# Side-chain swaps in a minibinder against acylphosphatase

The target was acylphosphatase from Acetobacteraceae.

Target sequence: MIAKSLILTGRVQGVGFRDWMMVRARRLGLAGWVRNRRDGSLEALVAGDAPAVEELLRACRRGPPGAEVVTVTEDFAEPPVEPGFVKRPTAAVAGQG

Starting binder: SLLAEFRRVLERLAAQGKRTAVIQRQYDYYARKAAKGESLENIEENIEVVRLLVNGEIPDDDL

Predicted structure:
């Protein structure tokens, strides 16, 4: 069981990435969340069985149709508190990075 | 066909008055692939995303 924090850059917003990731993560039995950031990047926490986490990471490098992923930054992270995988809304505060 | 099914769920989403521009572009991507005889990889996953939007199981927000 591992948990990873992800930051994706490129054309990753406005392309259905959060919905796509949520459906795939749920099929893989992963817990966590995904959200847009105001700087145009996509942020996620993904946790579960190591092969399932790696499969999601591999898939995220391609993303849904219309996406253009430039970078994927991954770091080990603390697992989420809640079970399941959810989509979070875009952060509403000005000045988010 | 899966492409025809994608079109059907896209049309259902539009009939609900929901945003479809992103999903339309995804459909157009797959239509171009099909016209070239190329694989429609992950199309089933993307159809499911649209179905969940249609059924109200995913929030309708800025995709």
């Amino acid at each position: 069981m591992i948990a990873k924090s992800l930051i994706l850059t490129g054309r990753v917003q406005g392309v259905g990435f959060r919905d796509w990731m949520m459906v795939r993560a749920r099929r893989l039995g992963l817990a966590g969340w995904v959200r847009n950031r105001r700087d145009g990047s996509l942020e996620a926490l993904v946790a579960g069985d190591a092969p399932a986490v790696e499969e999601l990471l591999r898939a995220c490098r391609r993303g849904p149709p219309g996406a253009e992923v430039v970078t994927v930054t991954e770091d080990f992270a603390e697992p989420p508190v809640e079970p399941g995988f959810v989509k979070r809304p875009t952060a509403a505060v000005a000045g988010q990075g | 066909s899966l492409l025809a099914e994608f079109r059907r769920v896209l049309e259902r989403l539009a009939a609900q008055g929901k945003r479809t521009a992103v999903i339309q572009r995804q459909y157009d991507y797959y239509a171009r692939k099909a016209a070239k005889g190329e694989s429609l990889e992950n199309i089933e996953e993307n159809i499911e995303v649209v179905r969940l939007l249609v059924n109200g199981e995913i929030p309708d927000d800025d995709l």

All structures and binding effects here were predicted by computation, and none was measured in an experiment.

## Trial 1: Y29->K and D61->E

Binder Y29, in helix 2, rested on target P65, while loop residue D61 formed a salt bridge with target K87. The modeled complex suggested that these swaps greatly loosened binding. No reliable pose emerged. Losing the ring against proline may have mattered, but this trial could not separate the swaps.

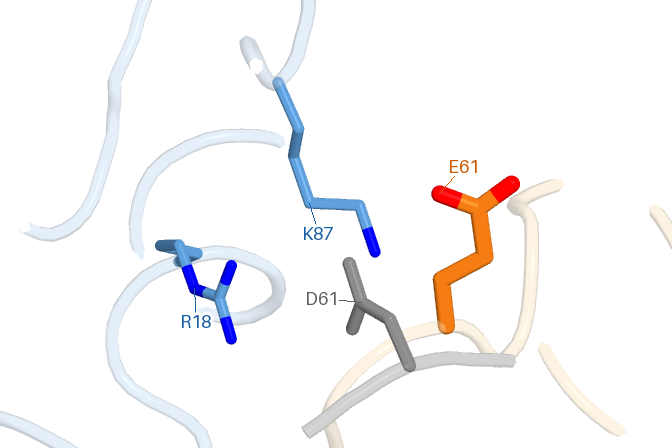
D61->E near target R18 and K87, with the old side chain gray, the new one orange and target residues blue. Dashes in these pictures mark polar contacts in a single prediction; only those that persist from model to model count as bonds in the text.

## Trial 2: Q26->R and E44->Q

Q26, in helix 2, hydrogen-bonded to the target's V15 backbone and touched its P65; E44, in helix 3, had no steady partner. Relative to the parent sequence, the predicted interaction was much weaker. The binder could not be placed confidently, perhaps because arginine was too long to replace glutamine there.

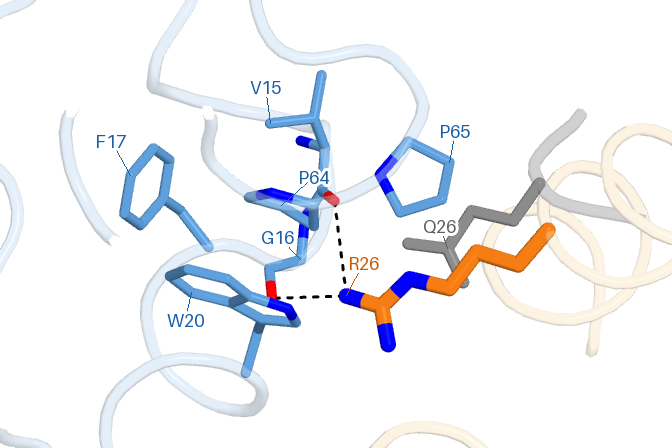
Q26->R near target V15, G16, W20 and P65.

## Trial 3: N42->Y and V49->Y

Loop residue N42 grazed target R24, and V49, in helix 3, sat against target D19 and V23. Under these swaps, predicted affinity went down. The pose became uncertain, and either bulky ring might have crowded the interface.

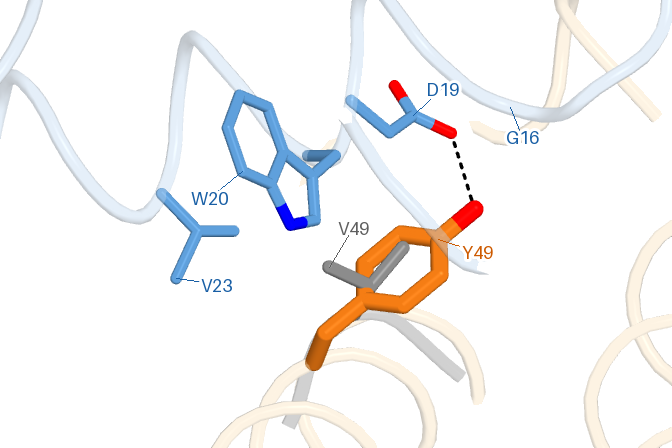
V49->Y near target D19, W20 and V23.

## Trial 4: V22->I and P59->I

V22, in helix 2, lay against target G14 and V15. Loop residue P59 touched target K87 and hydrogen-bonded to it through the backbone. The model suggested essentially unchanged binding, and neither swap was kept. I22 made the same contacts, while I59 retained the hydrogen bond, which needs no particular side chain.

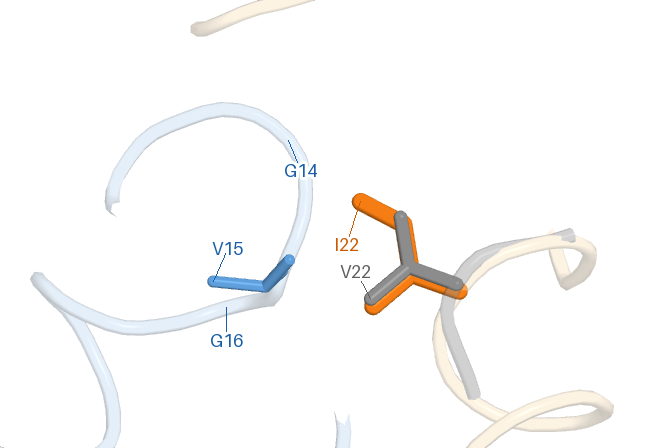
V22->I near target G14, V15 and G16.

## Trial 5: L53->R

L53, in helix 3, only brushed target D19. Relative to the parent sequence, the predicted interaction was neither stronger nor weaker, so the parent stayed. R53 formed a salt bridge with target D19, but the cost of stripping water from both charges may have offset it.

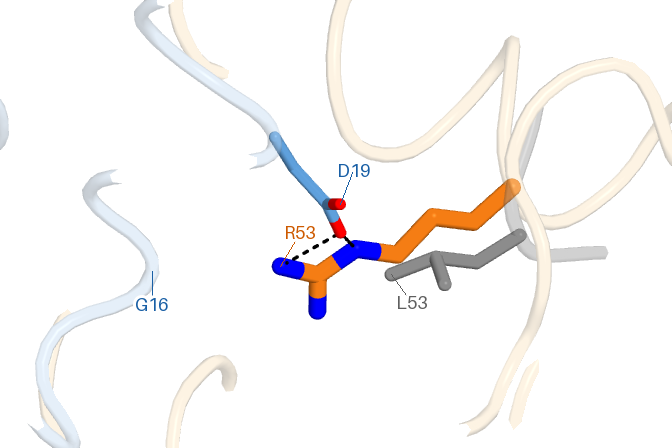
L53->R near target G16 and D19.

## Trial 6: L53->R and L63->F

The arginine swap was now paired with one at L63, the binder's last residue, which touched target G16 and D19. Predicted affinity went up, and this design became the parent sequence.

R53 again paired with target D19, though close to the positive target K87. F63 lay on target G16 and made a backbone hydrogen bond to target R18. Since R53 alone had been neutral, phenylalanine probably supplied the gain, alone or in cooperation with it. A flat ring can sit well on the backbone that glycine leaves exposed.

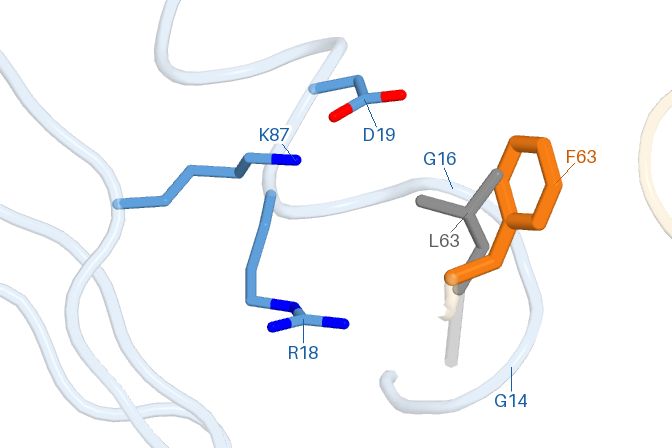
L63->F near target G14, G16, R18 and D19.

## Trial 7: K36->A

K36, in helix 2, had no lasting contact with the target. The modeled complex suggested no real change in binding, and the swap was dropped. Alanine made no contact either, as expected away from the interface.

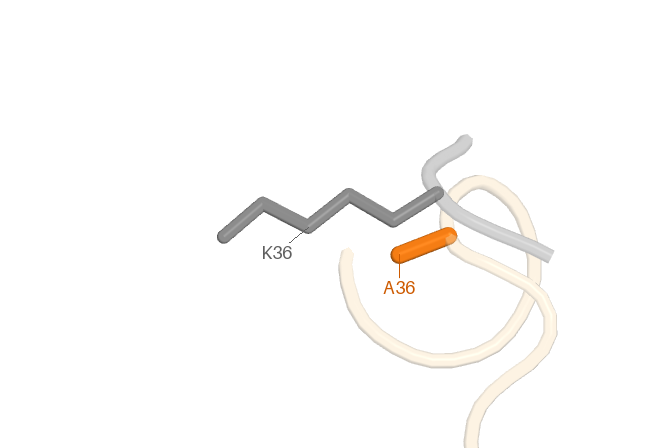
K36->A, with no target residue close enough to be drawn.

## Trial 8: E45->V

E45, in helix 3, formed a salt bridge with target R24. Relative to the parent sequence, valine made the predicted interaction much stronger, and it was carried forward.

V45 nestled against target W20, V23 and R24, and binder E48 also reached target V23. Covering this largely nonpolar patch apparently outweighed losing both the original salt bridge and another between binder D62 and target R18.

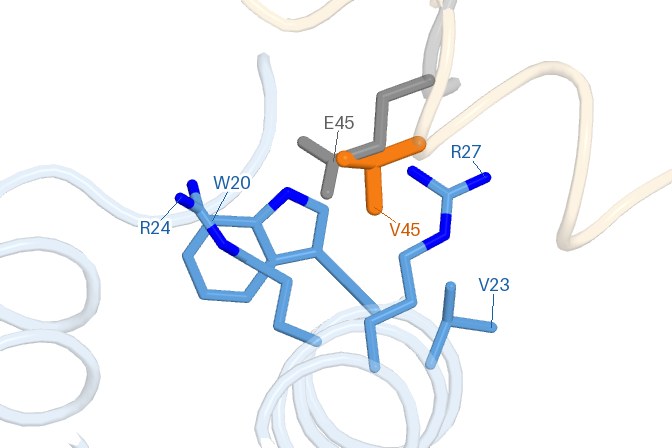
E45->V near target W20, V23, R24 and R27.

## Trial 9: Y30->D

Y30, in helix 2, packed against target P65. Under this swap, predicted affinity fell sharply. D30 had no steady target contact, suggesting that a short, charged side chain could not replace an aromatic face against proline.

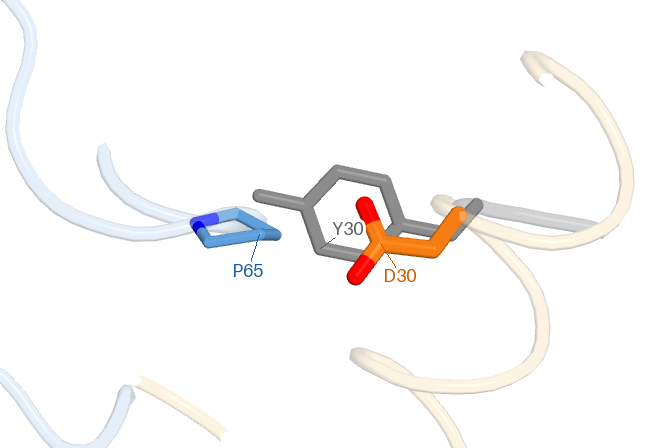
Y30->D near target P65.

## Trial 10: E41->R and R53->W

Loop residue E41 lightly touched target R62, and R53 paired with target D19. The model suggested that these swaps loosened binding substantially. Neither new residue held a target contact, and the binder's tail lost backbone hydrogen bonds to target G16 and R18 while gaining other contacts. The lost salt bridge, or repulsion between binder R41 and target R62, could have contributed.

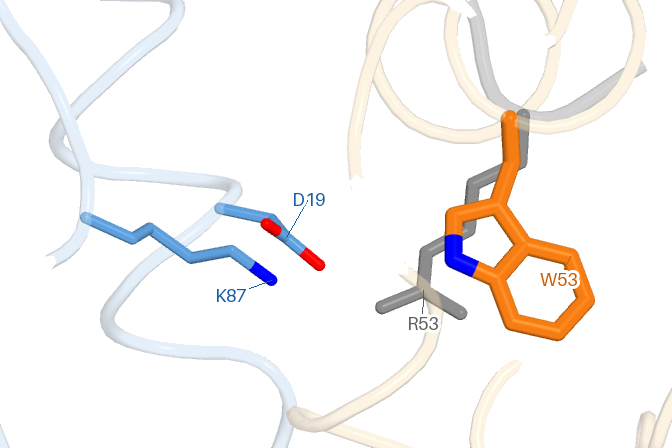
R53->W near target D19 and K87.

## Trial 11: R53->K

R53 bridged to target D19 while lying near target K87. Relative to the parent sequence, lysine made the predicted interaction far weaker. K53 kept the salt bridge, although binder F63 lost its backbone hydrogen bond to target G16. Arginine's shape may have helped position the tail, but the contacts did not fully explain so large a loss.

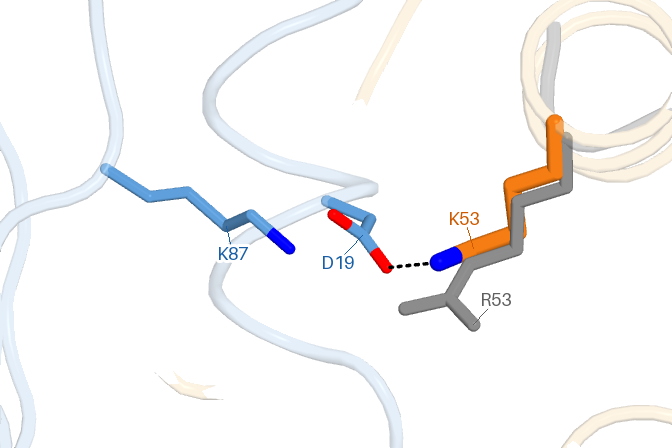
R53->K near target D19 and K87.

## Trial 12: V45->P and D62->Y

V45 covered target W20, V23 and R24, and tail residue D62 made a backbone hydrogen bond to target R18. Predicted affinity dropped steeply, with no dependable pose. Proline may have distorted helix 3, though tyrosine could also have been responsible.

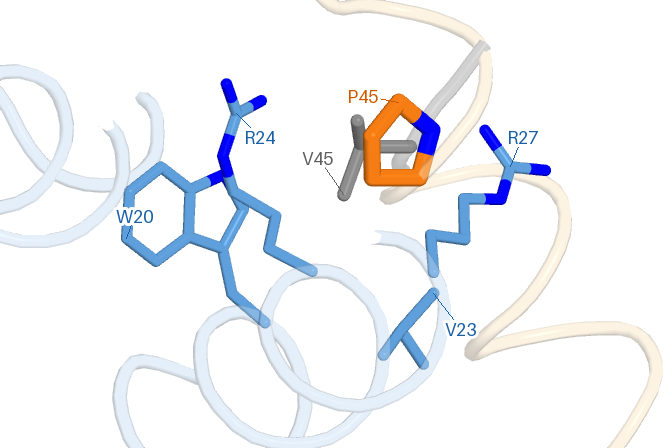
V45->P near target W20, V23, R24 and R27.

## Trial 13: N42->S and D62->K

N42 made only glancing contact with target R24, while D62 was hydrogen-bonded to target R18. The modeled complex suggested much looser binding. S42 gained a hydrogen bond to target R24, but K62 had no stable partner and binder F63 lost its hold on target G16. A positive charge near target R18 may have displaced the tail.

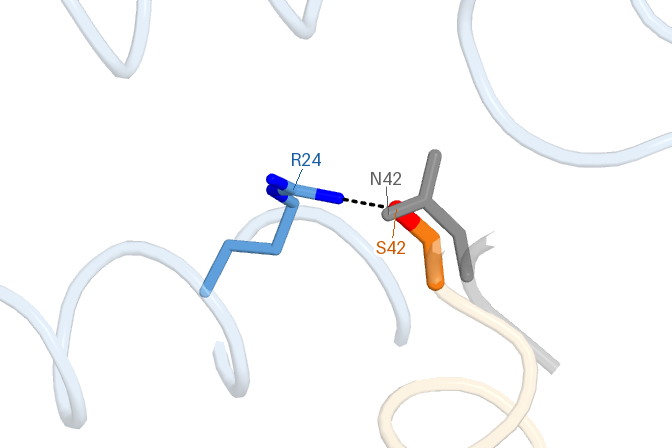
N42->S near target R24.

## Trial 14: D61->E

D61 paired with target K87 and lay near the negative target D19. Relative to the parent sequence, the predicted interaction was about equally strong, and aspartate stayed. E61 preserved both relationships. This tolerance pointed to Y29->K as the likelier cause of the loss in trial 1, although the parent had since changed.

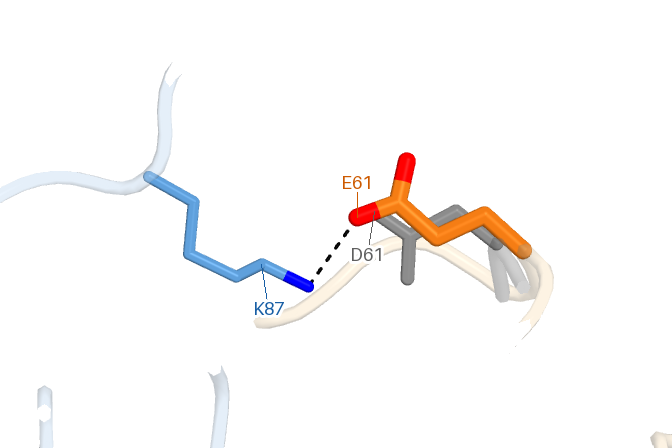
D61->E near target K87.

## Trial 15: Y30->K and D61->H

Y30 rested on target P65, and D61 bridged to target K87. Under these swaps, predicted affinity went down markedly. No trustworthy pose was found. Removing the ring had already been costly in trial 9, and giving up the acid may have added to the loss.

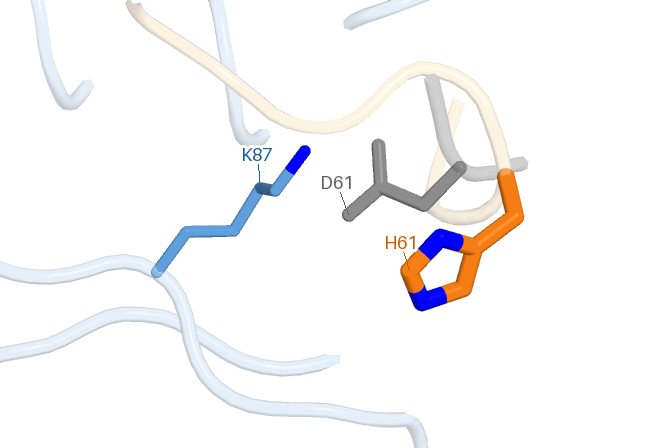
D61->H near target K87.

## Trial 16: N42->S and N46->I

N42 skimmed target R24, while N46, in helix 3, lay loosely beside target W20, P64 and P65. The model suggested tighter binding, and both swaps entered the parent sequence.

S42 hydrogen-bonded to target R24, I46 packed on target P65, and binder Q26 gained a hydrogen bond to that proline's backbone. Serine offered a small polar partner and isoleucine a nonpolar surface, but neither was tested alone, so the credit could not be divided.

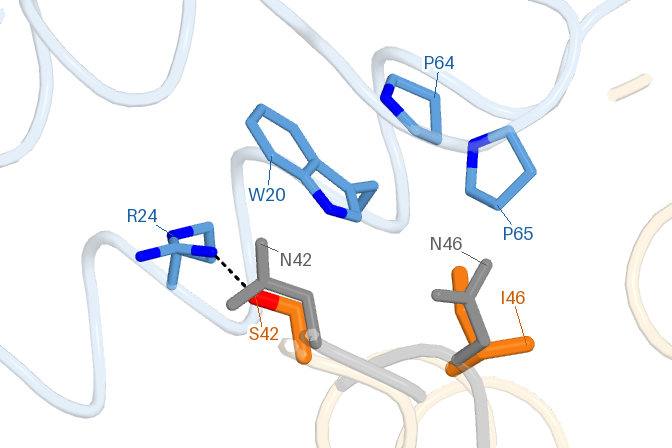
N42->S and N46->I near target W20, R24, P64 and P65.

## Trial 17: V22->H and R25->T

In helix 2, V22 touched target V15, and R25 just reached target G14. Relative to the parent sequence, the predicted interaction was considerably weaker. H22 still touched target V15, but T25 had no steady contact, and binder F63 stopped packing on target G16. Histidine may have fitted less well than valine or isoleucine, though the contacts left the cause unclear.

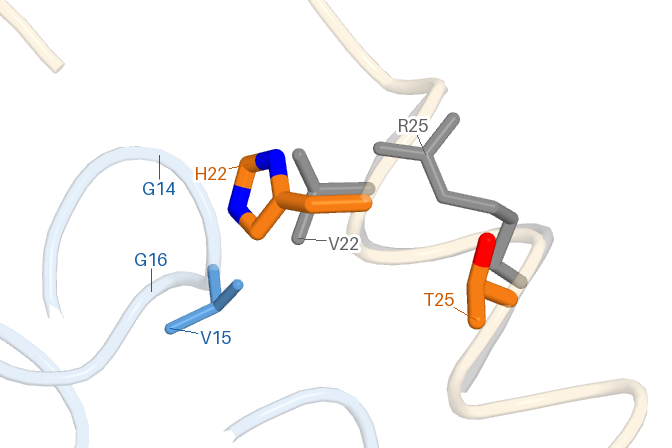
V22->H and R25->T near target G14, V15 and G16.

## Trial 18: Q26->F and I58->Y

Q26 hydrogen-bonded to the backbones of target V15 and P65, and loop residue I58 packed on target D19 and M22. Predicted affinity went down heavily. F26 lay against target P64 and P65 but could not supply those hydrogen bonds, while Y58 left its packing site and merely grazed target K87. Either loss could have mattered.

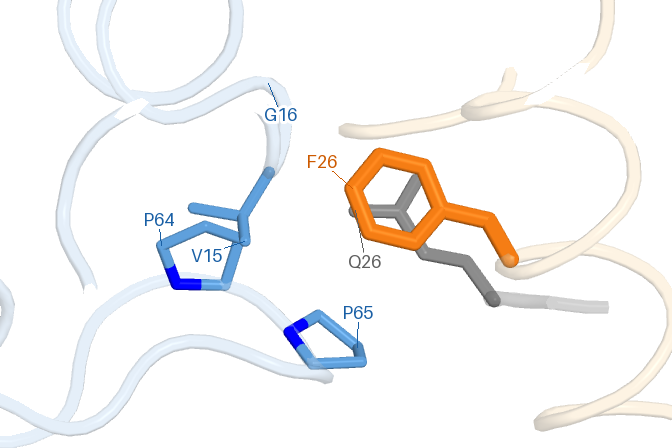
Q26->F near target V15, G16, P64 and P65.

## The resulting design

The best design came from trial 16 and carried N42->S, E45->V, N46->I, L53->R and L63->F. It had a confidently modeled interface and was predicted to bind far better than the starting binder.

Final binder: SLLAEFRRVLERLAAQGKRTAVIQRQYDYYARKAAKGESLESIEVIIEVVRLRVNGEIPDDDF

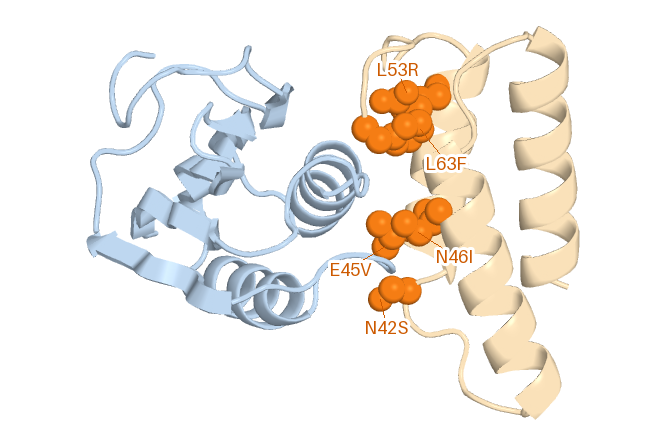
The final complex, with the target pale blue, the binder pale orange and side chains that differ from the start as orange spheres.

## What the predictions favored

The clearest gain came from a compact nonpolar residue, V45, against the target's W20, V23 and R24, with binder V49 and I58 packing nearby. Around target P65, the predictions favored the aromatic Y30 and probably Y29, alongside I46 and the backbone hydrogen bonds of Q26. The target's G14–G16 loop appeared to suit valine or isoleucine at binder position 22 and phenylalanine at 63.

The favored polar arrangement put binder R53 against target D19, either acid at 61 against target K87, D62 beside target R18, S42 beside target R24 and E41 beside target R62. A salt bridge alone did not guarantee a predicted gain.

The predictions argued most directly against aspartate at binder position 30 and lysine at 53. Paired swaps also cautioned, less certainly, against lysine at 29, 30 or 62, arginine at 41, proline at 45, histidine at 22 or 61, and bulky replacements at 26, 49, 53 or 58.